The target is bacterial TsaE, a protein involved in making the tRNA modification threonylcarbamoyladenosine. The site spans its N-terminal strand, an adjacent helix and its C-terminal tail, and the binder is a nanobody.

Target sequence: MKLISRSESDTFEIGRKIGAALSGGEKLLLIGDLGAGKTVMARGIAKGAGSNDEVSSPTYVIEKIYRGRIQIRHIDLYRIEKREIYSLDLDALENASDAIMIEWGDKLPISYRKDSIEVKIDFNENENDRLIEIVGDDECKIKF

Starting nanobody: EVQLVESGGGLVQAGGSLRLSCVASGIIFNLNAMAWYRQPPGNERDWVATIFFDLLFPADSVKGRFTVSRDNAKNTLYLQMNSLEPEDTATYYCWDDFRRIWGQGTLVTVSS

Predicted starting complex, target first:
């Protein structure tokens, strides 16, 4: 699915619609370069899931938890090198009731990326534009 | 079994308007993740516009000229095309992203 965001507000609203569609147990991989809008997307998703918690990037390995209609776990892999990924126990974070948002989720091995929804945020020709692609396989849990 | 059926194509003069319809049959669903594509003669399919819930995302080439709307009670997606140009000549398809199905297409020909 191809979307063009013209502003941070557009990116936030796309996230809000994704968040409203979450049932729990989903894996959302937020993918894009620095400044592309991954944290703005994460704010939208948390708001759409009914959270009023303050959302910012959890730059550490420390997860942030947002409470709402469902609980969302927010992880940012920016500072984790690929060789260090194998020392993380990401499976311990998953459960049937929580959704998981992972910034820089393209660092994960393919085995962890299966059944995930990938939200790719790329720069476009115009400075304020973003090309947003939402991609899931047949095994992903989210149904729009 | 879900089918998408486009209609409303035809011959129109440059500067004219057409409204295309895409009717989803066989299942009572919302149409929350839908798009319009077009295939000009001898070319590949190009993205035209996406509707995502109540959010509308037109391609730059049609922004301000084309509008997408939806009637969930009729399971119908619409493409209102205004200020048509000869470059808009194509077969227009609707696409259901959730179900990954294409419609059959409807031909739009814009004469100069």
């Amino acid at each position: 699915m191809k979307l063009i965001s013209r502003s941070e507000s557009d990116t936030f609203e796309i996230g809000r619609k994704i968040g409203a569609a979450l049932s729990g147990g989903e894996k959302l991989l937020l993918i894009g370069d620095l400044g592309a809008g991954k944290t703005v997307m994460a704010r939208g998703i948390a708001k759409g899931a009914g959270s009023n918690d303050e959302v910012s990037s959890p730059t550490y390995v420390i997860e942030k938890i947002y409470r709402g209609r469902i609980q969302i776990r927010h992880i940012d892999l920016y500072r984790i090198e690929k060789r260090e990924i194998y020392s993380l126990d990401l499976d311990a974070l998953e459960n049937a009731s929580d959704a998981i948002m992972i910034e820089w989720g393209d660092k994960l091995p393919i085995s962890y990326r299966k059944d995930s929804i990938e939200v790719k945020i790329d720069f476009n020709e115009n400075e304020n534009d973003r090309l947003i692609e939402i991609v899931g396989d047949d095994e992903c849990k989210i149904k729009f | 079994e879900v089918q998408l059926v486009e209609s409303g194509g035809g011959l129109v003069q440059a500067g004219g308007s057409l409204r295309l319809s895409c009717v989803a049959s066989g299942i009572i669903f919302n149409l929350n993740a839908m798009a319009w594509y077009r295939q000009p003669p001898g070319n590949e399919r190009d993205w035209v516009a996406t509707i995502f819930f109540d959010l509308l995302f037109p391609a730059d080439s049609v922004k301000g000229r084309f509008t997408v709307s939806r009637d969930n009670a009729k399971n119908t997606l619409y493409l209102q095309m205004n200020s048509l140009e000869p470059e808009d000549t194509a077969t227009y398809y609707c696409w259901d992203d959730f179900r990954r199905i294409w419609g059959q297409g409807t031909l739009v020909t814009v004469s100069s």

All structures and binding outcomes here come from computation, not experiment. Numbering is sequential along each chain, with no antibody scheme, and each variant is compared with its parent, the best design so far.

## Variant 1: F57I

Evaluate F57I: is it predicted to be a better binder, a worse one or equivalent?

Result: A far worse binder, by prediction. In the parent, CDR2 residue Phe57 lies against target Leu3, Ile4 and Ile14. Isoleucine is also hydrophobic, but its branched shape may fit poorly here. The variant has no reliable pose, so contacts cannot confirm this.

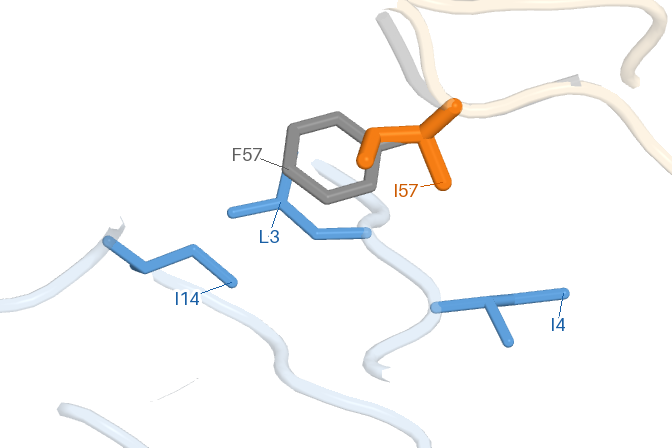
F57I laid onto the parent's pose, with the old side chain gray, the new one orange and target Leu3, Ile4 and Ile14 blue. Each close-up shows one of several predicted models, with close polar atoms joined by dashes; only those that persist from model to model count as bonds in the text.

## Variant 2: L55R

Claim: the L55R variant and the parent are predicted to bind about equally. True or false?

Result: False; predicted binding is far worse. Leu55 in CDR2 touches Glu13, Ile14 and Lys17 on the target helix. Arginine yields no dependable pose, perhaps because it brings a positive charge near target Lys17 and the nonpolar Ile14.

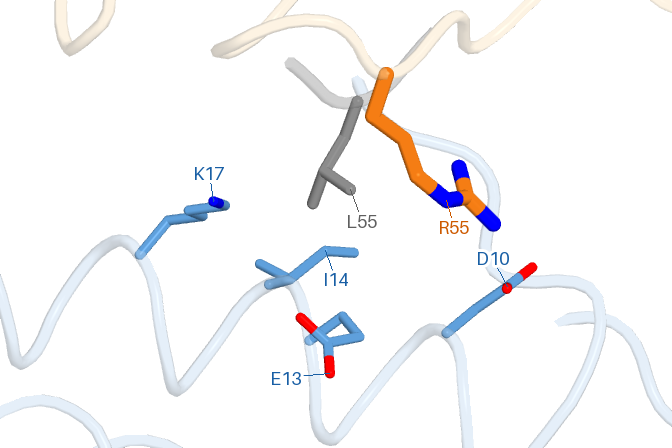
L55R laid onto the parent's pose, beside target Asp10, Glu13, Ile14 and Lys17.

## Variant 3: F98S

Would the F98S variant outcompete the parent for the target?

Result: Plausibly yes; it is predicted to bind better and becomes the parent. Phe98 in CDR3 rests against target Lys143, whereas serine hydrogen-bonds to the backbone of target Phe144. Binder Asn32 and Ala33 also gain contact with Phe144, Asn32 adding a hydrogen bond to its backbone. The smaller side chain may let the target's tail settle against CDR1.

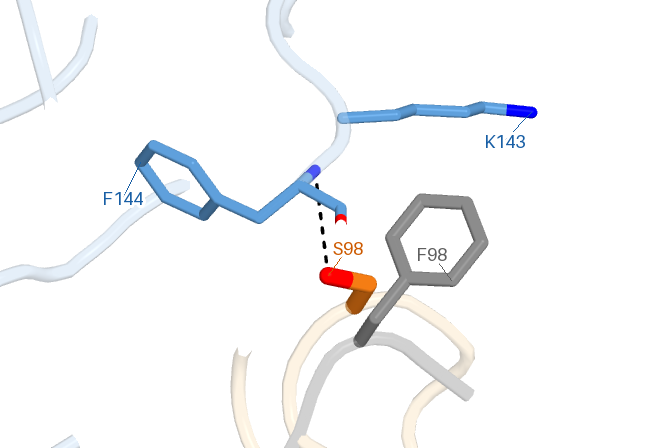
F98S with target Lys143 and Phe144.

## Variant 4: D97S

Does D97S raise predicted binding?

Result: It doesn't; predicted binding is about flat, and Asp97 stays. This CDR3 aspartate touches target Met1 and hydrogen-bonds to its backbone. Serine keeps the contact but loses the bond, while binder Ser98 gains packing against target Phe144. The lost bond seems either dispensable or compensated.

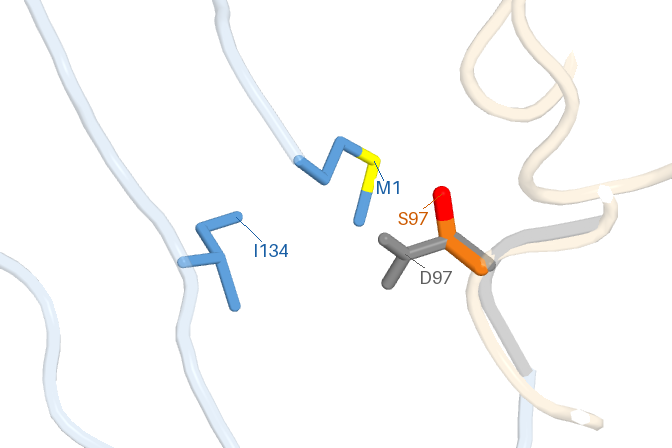
D97S with target Met1 and Ile134.

## Variant 5: F52Y

Is F52Y predicted to strengthen or weaken binding?

Result: It is predicted to weaken it greatly. Phe52 in CDR2 sits among target Met1, Lys17, Ile18, Ile134 and Phe144, and the tyrosine variant cannot be placed with confidence. This largely nonpolar pocket may offer the added hydroxyl neither room nor a hydrogen-bond partner.

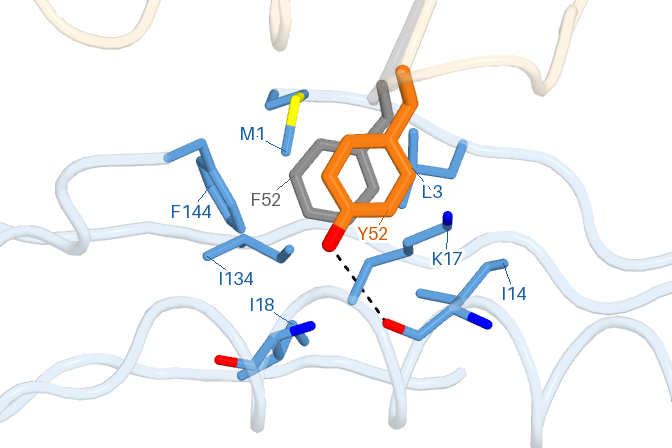
F52Y with target Met1, Leu3, Ile14, Lys17, Ile18, Ile134 and Phe144.

## Variant 6: F57S

Evaluate F57S: is the expected binding better, worse or equivalent?

Result: Better binding is expected, and F57S joins F98S in the parent. Serine gives up the ring's contact with target Ile14, but still touches Leu3 and Ile4 and hydrogen-bonds to the Ile4 backbone. A small hydroxyl group plausibly suits this strand edge.

Nearby, binder Phe52 gains target Leu3 and Ile14 while leaving Ile18. The improvement comes even though binder Asp54 loses its salt bridge to target Lys17, and binder Leu55 its contact with target Glu13.

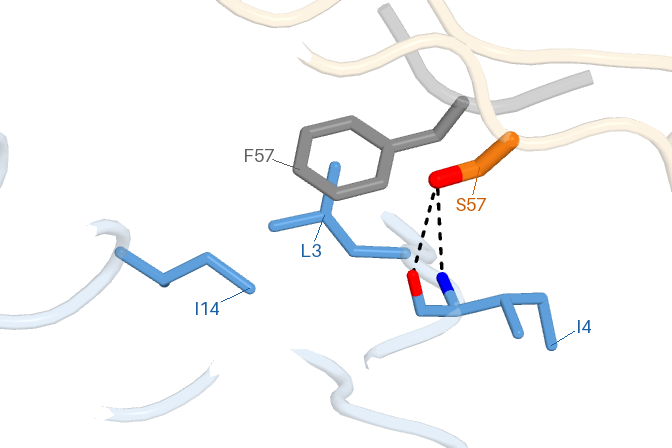
F57S with target Leu3, Ile4 and Ile14.

## Variant 7: D97L

Claim: the D97L variant and the parent have about equal predicted affinity. True or false?

Result: False; the variant is predicted to bind worse. In this parent, Asp97 touches only target Met1, while leucine also reaches Ile134 and Phe144. Binder Trp47 and Phe52 gain contacts too, but binder Ser57 and Arg100 lose their packing against target Ile4 and Lys141, respectively. These mixed changes do not clearly explain the decline.

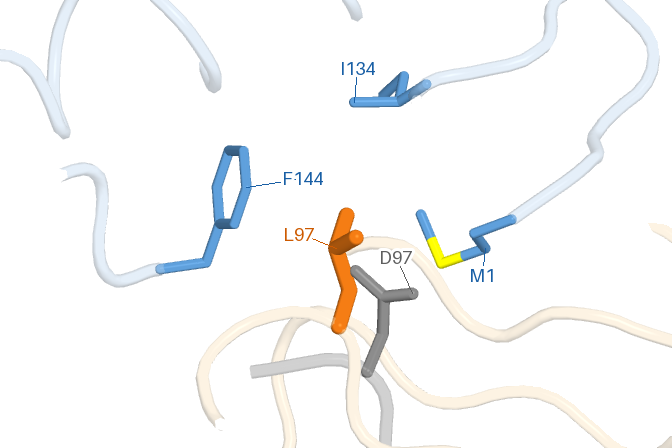
D97L with target Met1, Ile134 and Phe144.

## Variant 8: R100Y

Would the R100Y variant outcompete the parent?

Result: Plausibly not; they are predicted to be evenly matched, and Arg100 stays. Tyrosine at this CDR3 position loses the salt bridge to target Asp138 but keeps the hydrogen bond to the Gly136 backbone and the contact with Lys141. New packing against target Gly136 and Asp137 may offset the loss, as may a restored bond from binder Asp97 to target Met1.

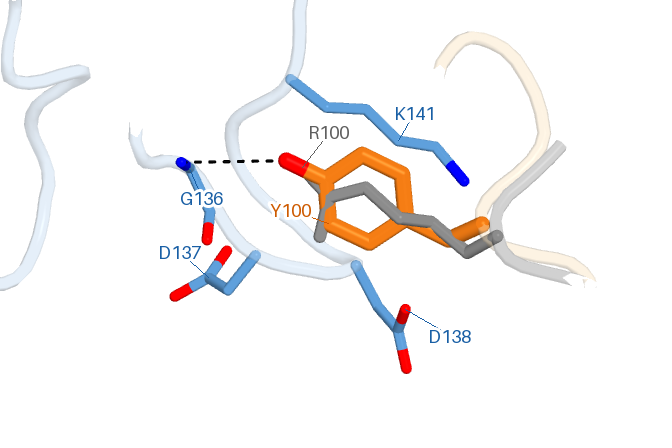
R100Y with target Gly136, Asp137, Asp138 and Lys141.

## Variant 9: F52W

Does F52W raise computed binding?

Result: It doesn't; computed binding falls sharply. Tryptophan stays in the pocket, trading target Ile14 for Ile18. Binder Asn32 and Phe53 both lose hold of target Phe144, suggesting that the larger ring displaces the tail. A restored salt bridge from binder Asp54 to target Lys17 does not rescue the variant.

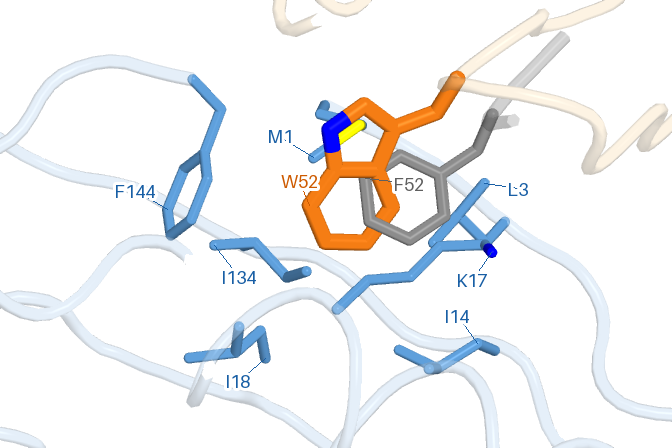
F52W with target Met1, Leu3, Ile14, Lys17, Ile18, Ile134 and Phe144.

## Variant 10: F52K

Is F52K predicted to strengthen or weaken binding?

Result: It is predicted to weaken it severely. The parent's Phe52 contacts target Met1, Leu3, Ile14, Lys17 and Phe144, and no credible complex emerges with lysine. Burying a positive charge beside target Lys17 is probably costly. Together with F52Y and F52W, this suggests a pocket selective for both size and nonpolar character.

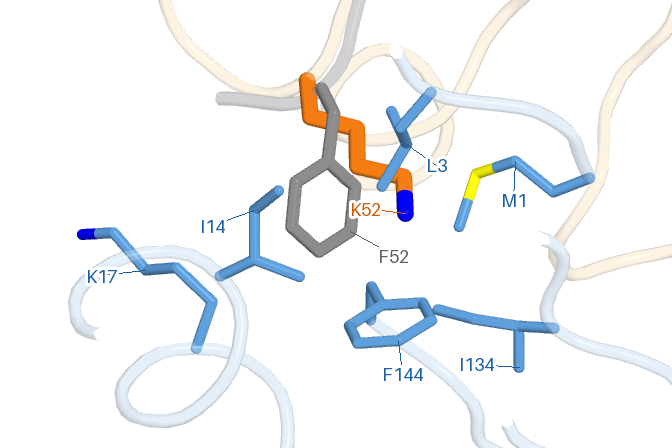
F52K laid onto the parent's pose, among target Met1, Leu3, Ile14, Lys17, Ile134 and Phe144.

## Variant 11: A33N

Evaluate A33N: does it model as a better binder, a worse one or equivalent?

Result: It models as a far worse binder. Like alanine, asparagine at this CDR1 position touches target Met1 and Phe144. However, binder Asn32 loses its hydrogen bond and packing with Phe144, and binder Phe52 loses target Ile14. The larger, polar side chain may crowd the spot where the target's two ends meet.

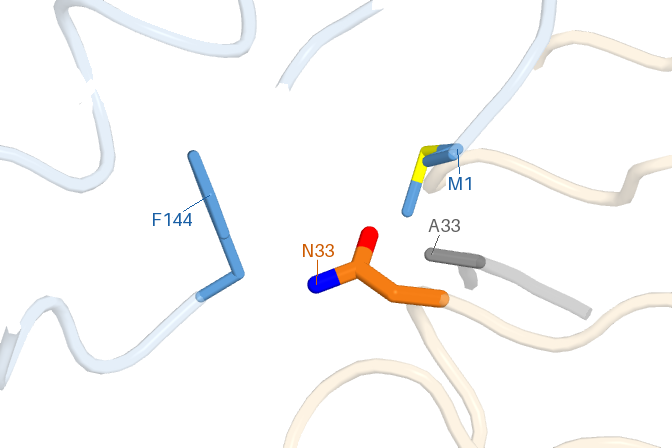
A33N with target Met1 and Phe144.

## Variant 12: S57I

Claim: the S57I variant and the parent are expected to bind about equally. True or false?

Result: False; it is expected to bind far worse. Binder Ser57 touches target Leu3 and Ile4 and bonds to the Ile4 backbone, which an isoleucine side chain cannot do. The nanobody adopts another pose, with Ile57 against target Ile62 and Arg79. Isoleucine also fares badly in place of phenylalanine, so its branching may matter as well as the missing hydroxyl.

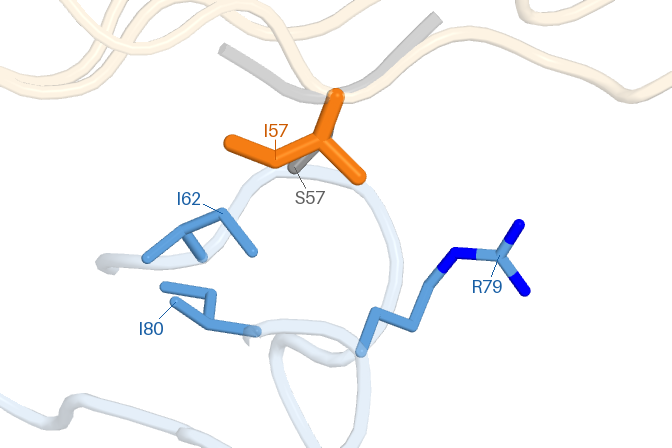
S57I with the parent laid onto the new pose, near target Ile62, Arg79 and Ile80.

## Variant 13: F53Y

Would the F53Y variant outcompete the parent?

Result: Plausibly not; their predicted binding is similar, and Phe53 stays. Either ring at this CDR2 position lies against target Lys17 and Phe144, so there appears to be room for the hydroxyl. Binder Arg100 gains a hydrogen bond to the backbone of target Asp137, without evident benefit.

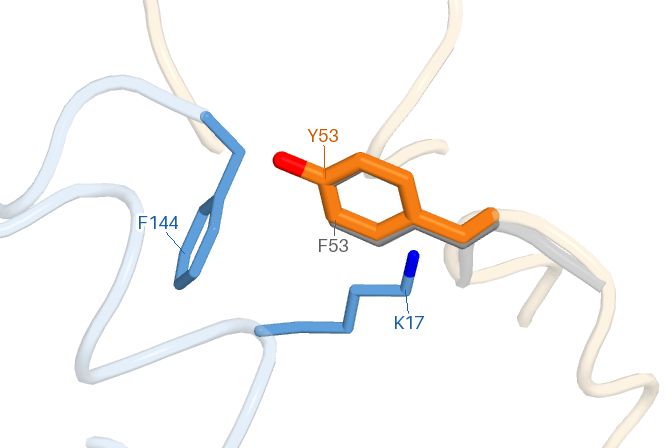
F53Y with target Lys17 and Phe144.

## Variant 14: L55F

Does L55F raise predicted binding?

Result: It doesn't; predicted binding is about level, and Leu55 stays. Leucine here touches only target Ile14, while phenylalanine adds Leu3, Asp10 and Lys17. Other contacts shift both ways: binder Trp47 and Phe52 gain packing, while binder Ser57 and Arg100 lose some. A wider footprint need not improve a design.

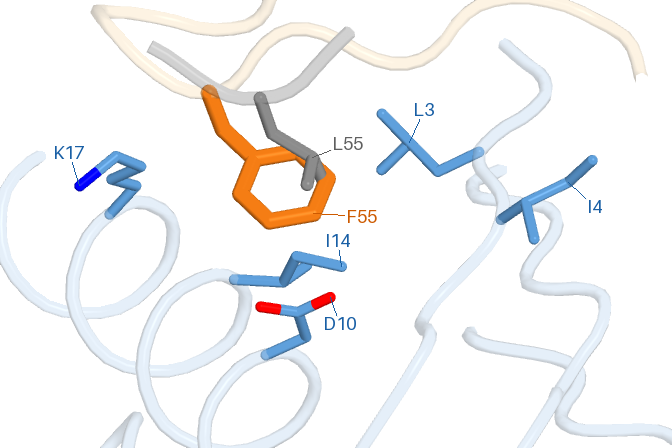
L55F with target Leu3, Ile4, Asp10, Ile14 and Lys17.

## Variant 15: F53Q

Is F53Q predicted to strengthen or weaken binding?

Result: It is predicted to weaken it greatly. Binder Phe53 lies against target Lys17 and Phe144, but the variant docks differently, with glutamine touching target Asp89 and hydrogen-bonding to its backbone. Since tyrosine is tolerated, an aromatic ring here probably helps hold the parent's pose.

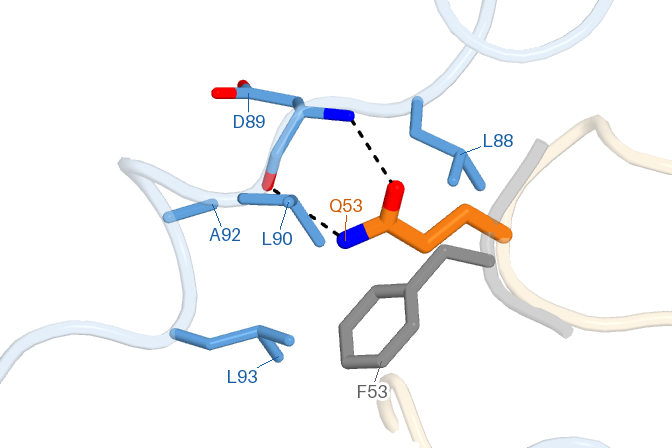
F53Q with the parent laid onto the new pose, near target Leu88, Asp89, Leu90, Ala92 and Leu93.

## The resulting design

The best design carries F57S and F98S. It is predicted to bind far better than the starting nanobody, and its interface is modelled with moderate confidence.

Final nanobody: EVQLVESGGGLVQAGGSLRLSCVASGIIFNLNAMAWYRQPPGNERDWVATIFFDLLSPADSVKGRFTVSRDNAKNTLYLQMNSLEPEDTATYYCWDDSRRIWGQGTLVTVSS

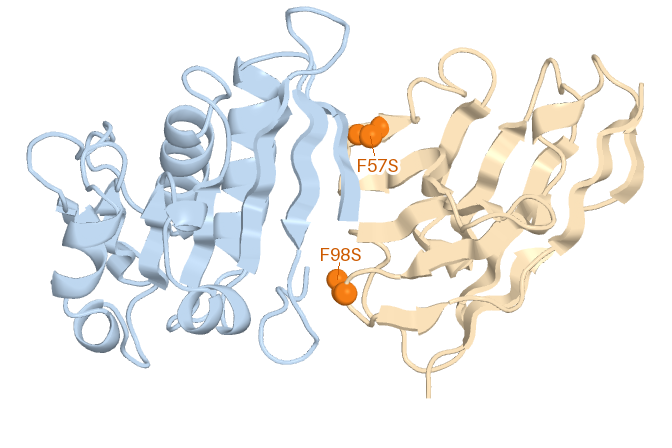
The final complex, with the target pale blue, the binder pale orange and the F57S and F98S side chains as orange spheres.

## What this target wants

The predictions favor an aromatic core flanked by small residues that hydrogen-bond to the target backbone. Binder Phe52 fills the pocket between strand, helix and tail, and position 53 supplies a second ring, either phenylalanine or tyrosine. Binder Ser57 bonds to target Ile4, while binder Ser98 and Asn32 hold target Phe144, with a small Ala33 alongside. Binder Trp47 and Thr50 also line the target strand but are untested.

Other binder positions allow some choice: leucine or phenylalanine at 55, aspartate or serine at 97, and arginine or tyrosine at 100. The predictions disfavor tyrosine, tryptophan or lysine at 52, glutamine at 53, arginine at 55, isoleucine at 57, asparagine at 33 and, less severely, leucine at 97. Overall, they favor a close fit and backbone hydrogen bonds over added bulk.